Side-chain replacements in a nanobody designed against a butterfly protein

The binder covered a largely hydrophobic surface of the ecdysteroid-regulated 16 kDa protein from Papilionidae, formed by several strands and their adjoining loops. Every structure and binding effect described here was computed, and only experiments could confirm them.

Target sequence: MVEIRPCKKLPCKLKKGTEQFITIEFTPDTDFHDIKNKVSANVFGVNVPFIGVDGNSICSKVFTESDEKAECPLKAGTKYLYKDSFPILSFYPTIAVQVRWALQSSEKEFICFEVPAKIIQ

Starting nanobody (VHH): QVQLVESGGGLVQAGGSLRLSCAASGYGFDLLAMGWFRQAPGKEREGVAAMLLDPEVALYADSVKGRFTISRDKGKNTVYLQMDSLKPEDTATYYCAAAHKDSTTYEPDQWGQGTQVTVSS

Predicted structure:
Amino acid sequence: MVEIRPCKKLPCKLKKGTEQFITIEFTPDTDFHDIKNKVSANVFGVNVPFIGVDGNSICSKVFTESDEKAECPLKAGTKYLYKDSFPILSFYPTIAVQVRWALQSSEKEFICFEVPAKIIQ
Amino acid sequence: QVQLVESGGGLVQAGGSLRLSCAASGYGFDLLAMGWFRQAPGKEREGVAAMLLDPEVALYADSVKGRFTISRDKGKNTVYLQMDSLKPEDTATYYCAAAHKDSTTYEPDQWGQGTQVTVSS
Repeated sequence: MVEIRPCKKLPCKLKKGTEQFITIEFTPDTDFHDIKNKVSANVFGVNVPFIGVDGNSICSKVFTESDEKAECPLKAGTKYLYKDSFPILSFYPTIAVQVRWALQSSEKEFICFEVPAKIIQ
Repeated sequence: QVQLVESGGGLVQAGGSLRLSCAASGYGFDLLAMGWFRQAPGKEREGVAAMLLDPEVALYADSVKGRFTISRDKGKNTVYLQMDSLKPEDTATYYCAAAHKDSTTYEPDQWGQGTQVTVSS
């Protein structure tokens, strides 16, 4: 399950100077010792990473179903929630993009999804 | 409605340079982006460089960053791809592409016929 707030309707309108919030529910199939996000947009066939978001460890932002902070390594078979926010920076161009968001452990992407979005003033 | 015409391809030795140009002509069009894709035999077409037109932003694939430069002729719908430090792996058919203002994303919707670039060792 993936939730992005305040987005209620696709394409998500991403207003510069605001933060967007993401919640991703997942259950590891093996123990995960570290998890990194991979966040980029494909713009006219060119992959552009999201500065300040892409490539970060997310272990400090993972929670149990009872909303208690979890620690890596995360245990196989246990359900977790990844909760994060990301700013929409002023230098981003005002364009429509397809955002690719992935979570990676041990060089393997275990979650990957795409969101149509539009960066607005 | 819009026609894209590439020129400037050819045969060049490794380490050499070529400059591709792409002219957009036609009636009743307004563009969001122009750029370059390439396709080598047996490979998928890949984005090389893009010029977003408002605001003006140049984007590059990692494989060509620092070697290729996209530029735009002010007052015309023409883009150039300066290709320096060419390598045999740059050998491909190079396609100009454009996205009209009506696009909901920066997806190319117009394509040129392609120009061959061959880099010999």

Residues are numbered sequentially along each chain, without an antibody numbering scheme. At the start, binder residues Ala33, Phe37, Ala50, Ala97, Ala99 and Pro108 surrounded the target's Phe44. Each mutant was compared with the parent sequence, meaning the best design up to that point. All replacements were in the binder.

The first mutant carried Thr104→Asp in CDR3, where threonine had grazed the target's Ala96. Compared with the parent sequence, it was predicted to bind more tightly, and it became the new parent. Asp104 made no lasting contact with the target, so the contacts left the gain unexplained.

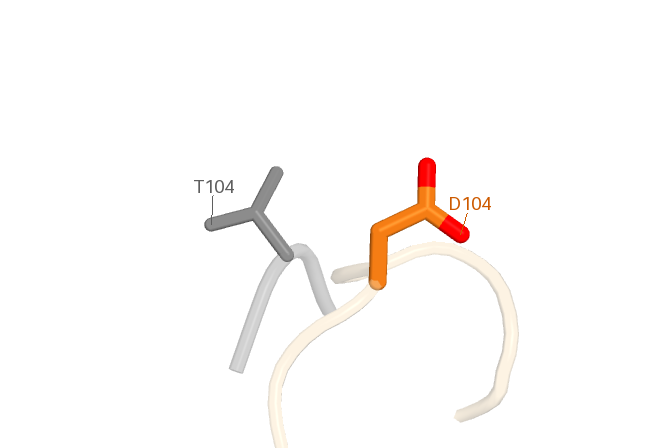
Thr104→Asp, with the old binder laid onto the new pose and no target residue near enough to draw; close-ups show old side chains in gray, new ones in orange and target residues in blue. The close-ups each come from a single predicted structure, whose polar contacts are dashed; a bond that most other predictions lack is treated as absent in the text.

In Gly35→Lys + Leu59→Trp, the CDR1 glycine had just reached the target's Phe44, and the CDR2 leucine had rested against its Val43, Val46 and Val48. Given these replacements, the model expected greatly diminished binding. The mutant had no reliable docked position. Both side chains grew, and either could have crowded the interface.

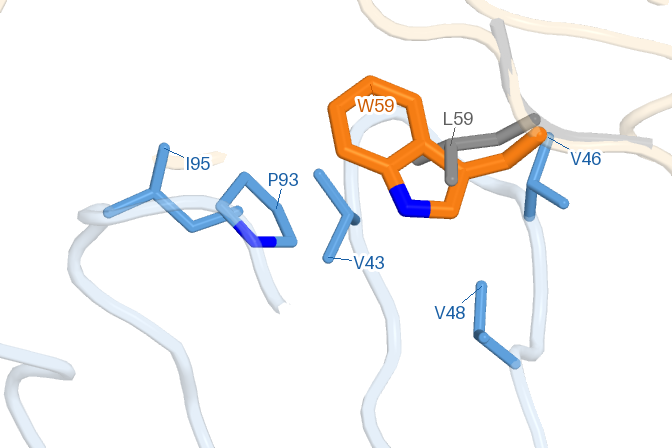
Leu59→Trp laid onto the earlier pose, near target Val43, Val46, Val48, Pro93 and Ile95.

Pro108→Trp changed a CDR3 residue that had leaned on the target's Phe44. For this mutant, the predicted strength of binding shrank sharply, and no dependable pose emerged. The large indole probably did not fit where the compact proline ring had been, and the loop also lost a backbone restraint.

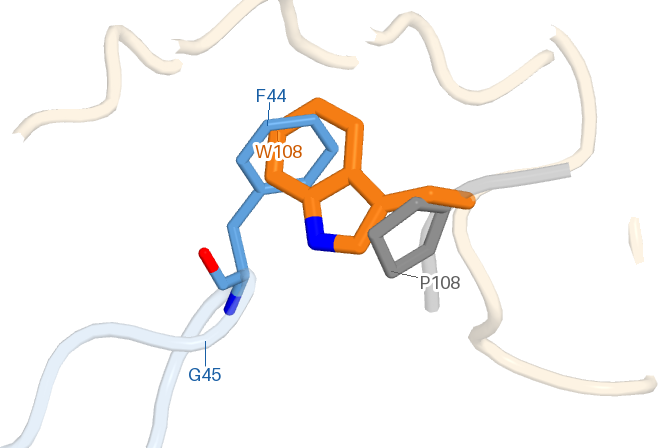
Pro108→Trp laid onto the earlier pose, beside target Phe44 and Gly45.

Pro55→Gly + Tyr106→Phe paired a CDR2 position lacking steady contacts with a CDR3 tyrosine that had touched the target's Val43 and Ile95. The prediction: essentially no change in binding, so the parent stayed. Gly55 made no steady contact either. Phe106 kept Val43 but lost Ile95, while the binder's Leu52 gained the target's Pro93. The tyrosine hydroxyl appeared dispensable in this setting.

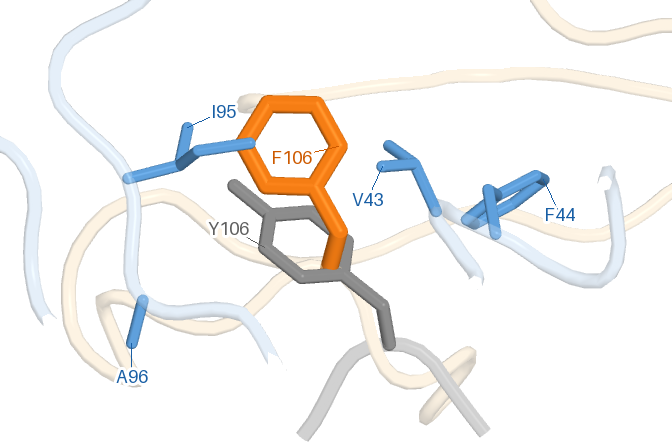
Tyr106→Phe with target Val43, Phe44, Ile95 and Ala96.

Gly35→Ala + Pro108→Arg altered two neighbors of the target's Phe44, the glycine in faint contact and the proline pressed against it. The takeaway was that predicted binding deteriorated. The complex could not be placed with confidence. An added methyl group or a long, charged side chain might have disturbed this nonpolar pocket, but the pair could not show which.

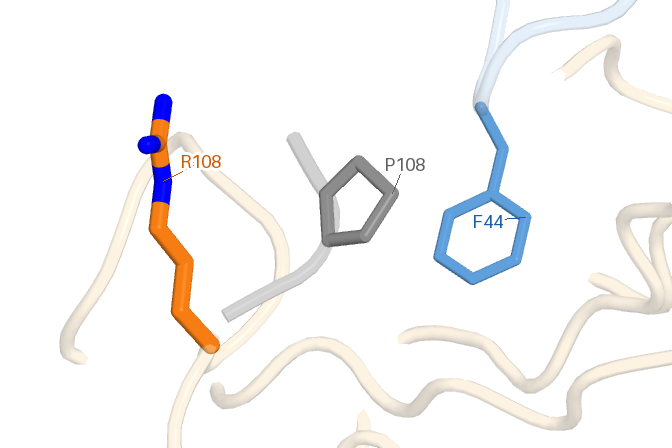
Pro108→Arg laid onto the earlier pose, beside target Phe44.

Ala50→Tyr replaced a CDR2 methyl group that had touched the target's Phe44. Relative to the parent sequence, it produced far looser binding in the model, with no trustworthy pose. The tyrosine ring probably claimed space that Phe44 needed.

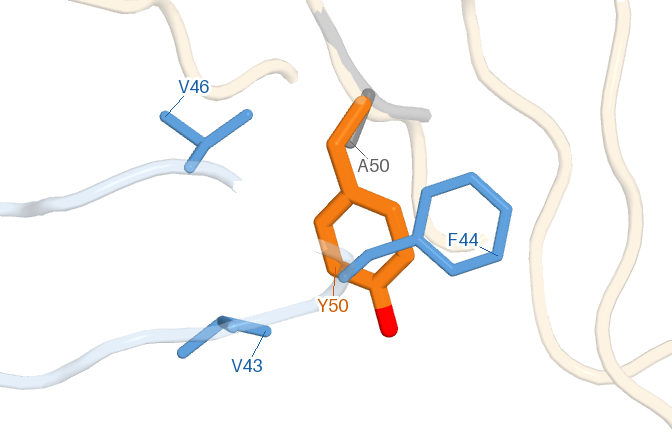
Ala50→Tyr laid onto the earlier pose, near target Val43, Phe44 and Val46.

Gly35→Ala was then tested alone, at the glycine that skimmed the target's Phe44. Given this replacement, the model expected diminished binding and found no convincing pose. Even a methyl group seemed too much here. This replacement could have accounted for the earlier loss alongside Arg108, leaving the arginine's own effect uncertain.

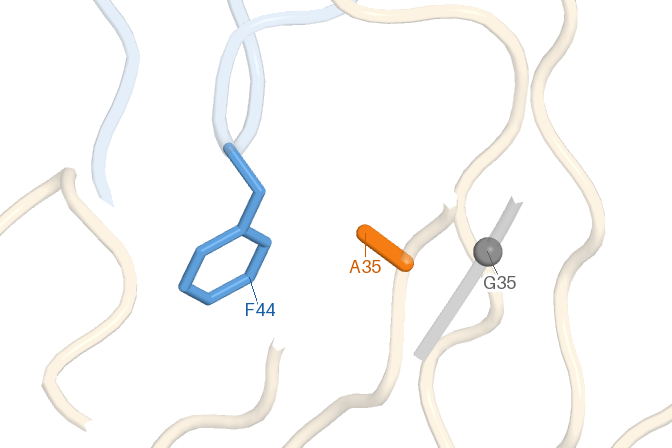
Gly35→Ala beside target Phe44.

In Ala33→Tyr + Tyr106→Met, the CDR1 alanine had contacted the target's Phe44, and the tyrosine its Val43 and Ile95. The computed strength of binding fell steeply, and the docking was unreliable. Crowding by Tyr33 was plausible, although the loss of the ring at position 106 could also have contributed.

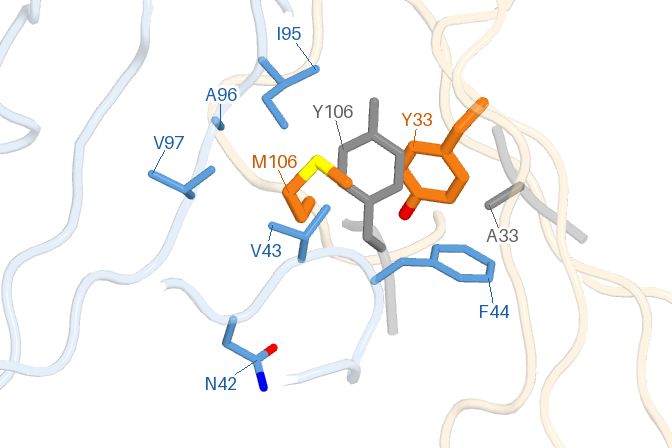
Tyr106→Met and Ala33→Tyr with target Asn42, Val43, Phe44, Ile95, Ala96 and Val97.

Ala50→Glu returned to the CDR2 alanine lying against the target's Phe44. The prediction: a much worse binder, without a credible pose. Burying a carboxylate beside an aromatic ring is costly, but since tyrosine had also fared badly, limited room was the simpler shared explanation.

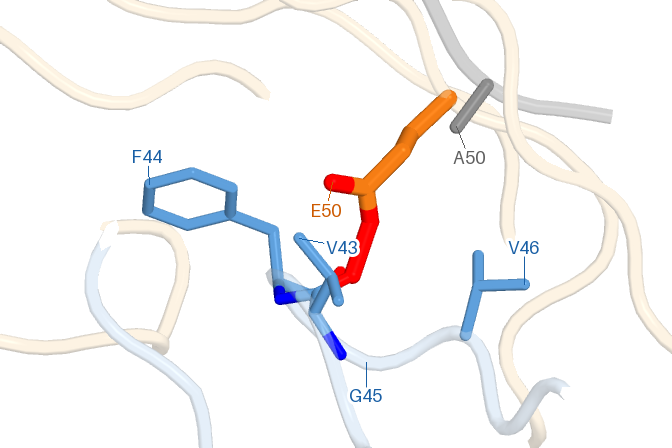
Ala50→Glu with target Val43, Phe44, Gly45 and Val46.

Leu32→Val + Tyr106→Pro combined a CDR1 leucine that had no steady contact with the tyrosine lying on the target's Val43 and Ile95. Here the takeaway was that predicted binding improved greatly, and both replacements were carried forward. Val32 now met Ile95, and Pro106 lay against the target's Val97 and Gln98. The binder's Leu52 gained Pro93, its Asp54 formed a backbone-to-backbone hydrogen bond with the target's Thr94, and its Lys101 made a backbone hydrogen bond to the target's Lys118. Proline may have shaped CDR3 while valine took over the Ile95 contact, but neither was tested alone.

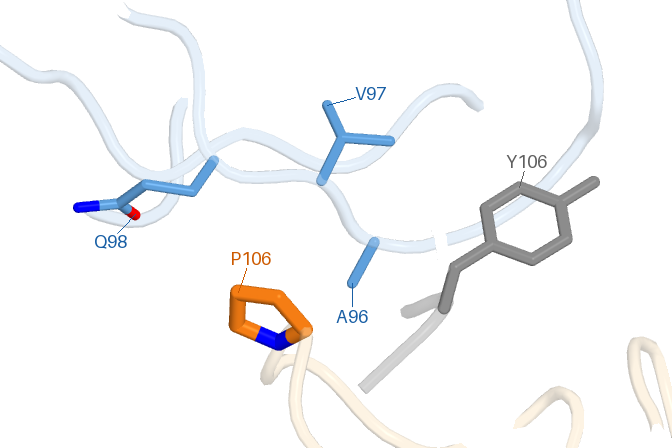
Tyr106→Pro, with the old binder laid onto the new pose, near target Ala96, Val97 and Gln98.

Asp54→Tyr + Val57→Ser lay in CDR2, where the aspartate's backbone had bonded to the target's Thr94 and the valine had no regular partner. Compared with the parent sequence, the pair produced tighter predicted binding and was adopted. Tyr54 kept the bond and added further backbone hydrogen bonding to Thr94, and the binder's Pro55 reached the target's Phe91. Ser57 made no steady contact. The loop may have settled more closely, though the credit could not be divided.

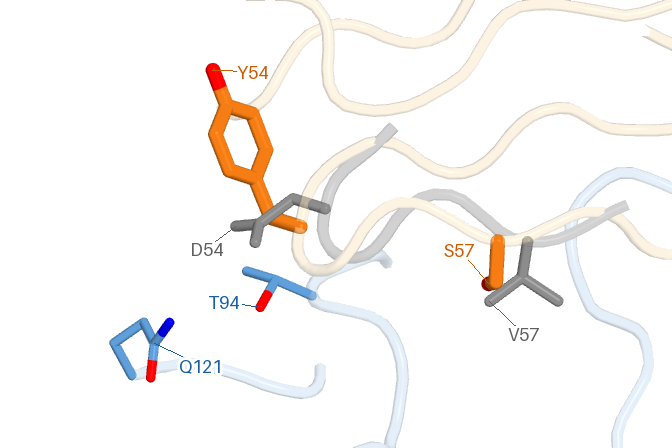
Asp54→Tyr and Val57→Ser with target Thr94 and Gln121.

Leu52→Gly + Pro55→Ala changed CDR2 residues that had covered the target's Val43 and Pro93, and its Phe91, respectively. Given these replacements, the model expected severely diminished binding, and the pose became uncertain. Both removed nonpolar surface and freed the backbone, which probably undermined the loop's fit.

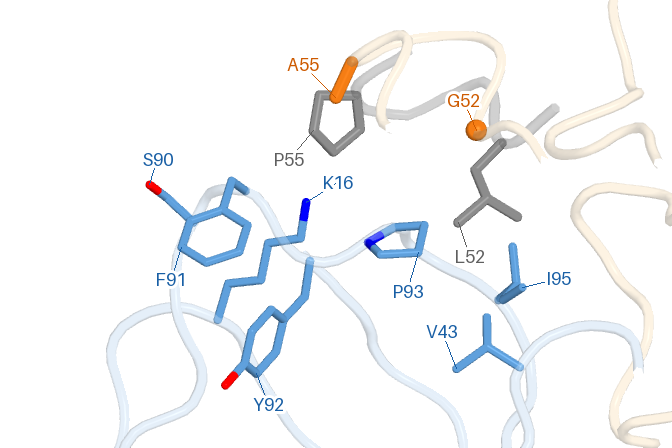
Pro55→Ala and Leu52→Gly with target Lys16, Val43, Ser90, Phe91, Tyr92, Pro93 and Ile95.

In Ala97→Val + Pro106→Val, the CDR3 alanine had touched the target's Phe44, and the proline its Val97 and Gln98. The predicted strength of binding shrank markedly. Both valines kept the same partners, so the contacts did not explain the loss. Extra bulk beside Phe44 or a less restrained loop might have been responsible.

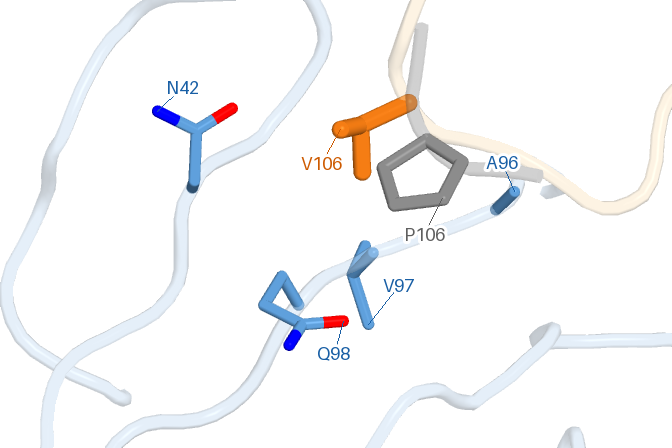
Pro106→Val with target Asn42, Ala96, Val97 and Gln98.

Pro55→Asp + Ala97→Gln replaced residues that had met the target's Phe91 and Phe44, respectively. The prediction: a far worse binder. Gln97 still touched Phe44 and the binder's Pro106 gained the target's Ala96, but Asp55 lost Phe91, Leu52 lost Val43, and Tyr54 lost its hydrogen bonds to Thr94. CDR2 seemed to have loosened, either through its own replacement or because the larger Gln97 shifted the binder.

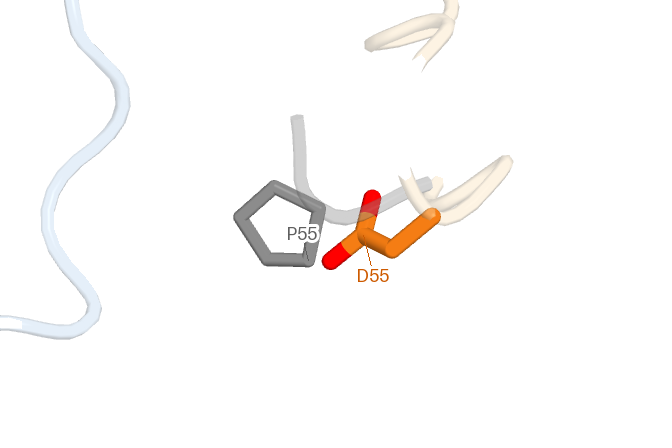
Pro55→Asp, with the old binder laid onto the new pose and no target residue near enough to draw.

Gly35→Lys + Tyr54→Arg involved the glycine at the edge of the target's Phe44 and the tyrosine bonded to its Thr94. The takeaway was that modelled binding deteriorated badly. Arg54 preserved the hydrogen bonds. Lys35 contacted Phe44, but the binder's Phe37 lost Phe44 and Gly45, and Ala50 lost Phe44 too. Lysine probably displaced the ring from its pocket, consistent with the other Gly35 mutants, although an effect of arginine could not be excluded.

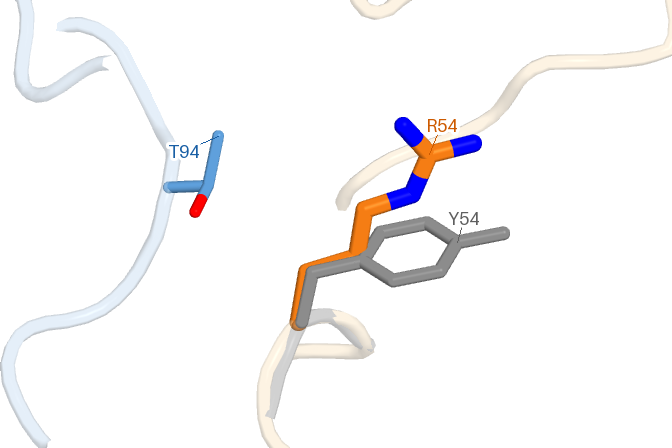
Tyr54→Arg beside target Thr94.

In Leu59→His + Asp102→Phe, the leucine had spanned the target's Val43, Val46 and Val48, while the CDR3 aspartate had brushed its Lys118. Against the parent sequence, the pair produced much looser predicted binding. His59 retained only Val48, and Phe102 remained in marginal contact with Lys118. Poorer coverage of the valines, or the loss of negative charge near the lysine, could have been the cause.

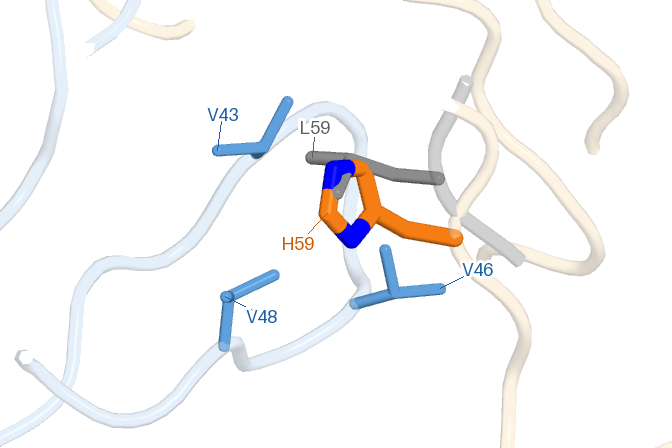
Leu59→His with target Val43, Val46 and Val48.

The best design overall carried Leu32→Val + Asp54→Tyr + Val57→Ser + Thr104→Asp + Tyr106→Pro. It was predicted to bind far better than the starting nanobody, with a confidently modelled interface. In this complex, Asp104 touched the target's Pro11 and formed a salt bridge with its Lys118, contacts not seen when the replacement was first made.

Final sequence: QVQLVESGGGLVQAGGSLRLSCAASGYGFDLVAMGWFRQAPGKEREGVAAMLLYPESALYADSVKGRFTISRDKGKNTVYLQMDSLKPEDTATYYCAAAHKDSDTPEPDQWGQGTQVTVSS

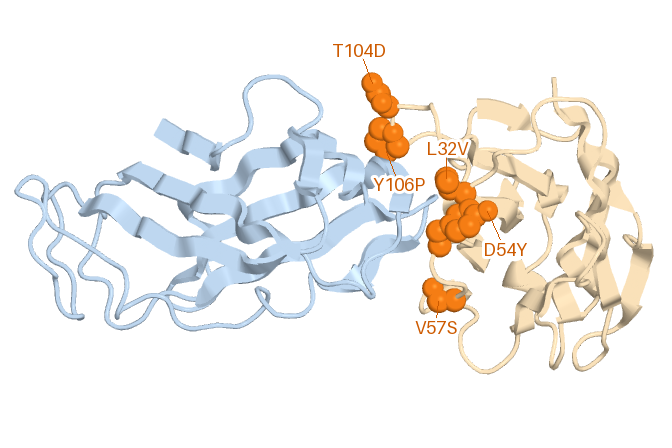
The final complex, with the target in pale blue, the binder in pale orange and side chains that differ from the start as orange spheres.

Above all, the predictions favored a snug, nonpolar pocket for the target's Phe44. The binder built it from small residues (Ala33, Gly35, Ala50, Ala97 and Ala99) together with Phe37 and Pro108. Every mutant that put a larger side chain into this pocket fared worse, whether or not it was charged, with the clearest evidence at positions 35, 50 and 108.

Around that pocket, the predictions favored aliphatic cover: binder Leu59 on the target's valine cluster, Leu52 on Val43 and Pro93, Val32 on Ile95, Pro55 on Phe91, and Pro106 on Val97 and Gln98. Polar contacts completed the interface, with backbone hydrogen bonds from binder Tyr54 to target Thr94 and from Lys101 and Ser103 to Lys118, which also paired with the acidic Asp104. Trimming Leu52, putting a ring at position 59, or giving up Pro55 or Pro106 once they engaged the target all looked best avoided, although that evidence came from paired replacements.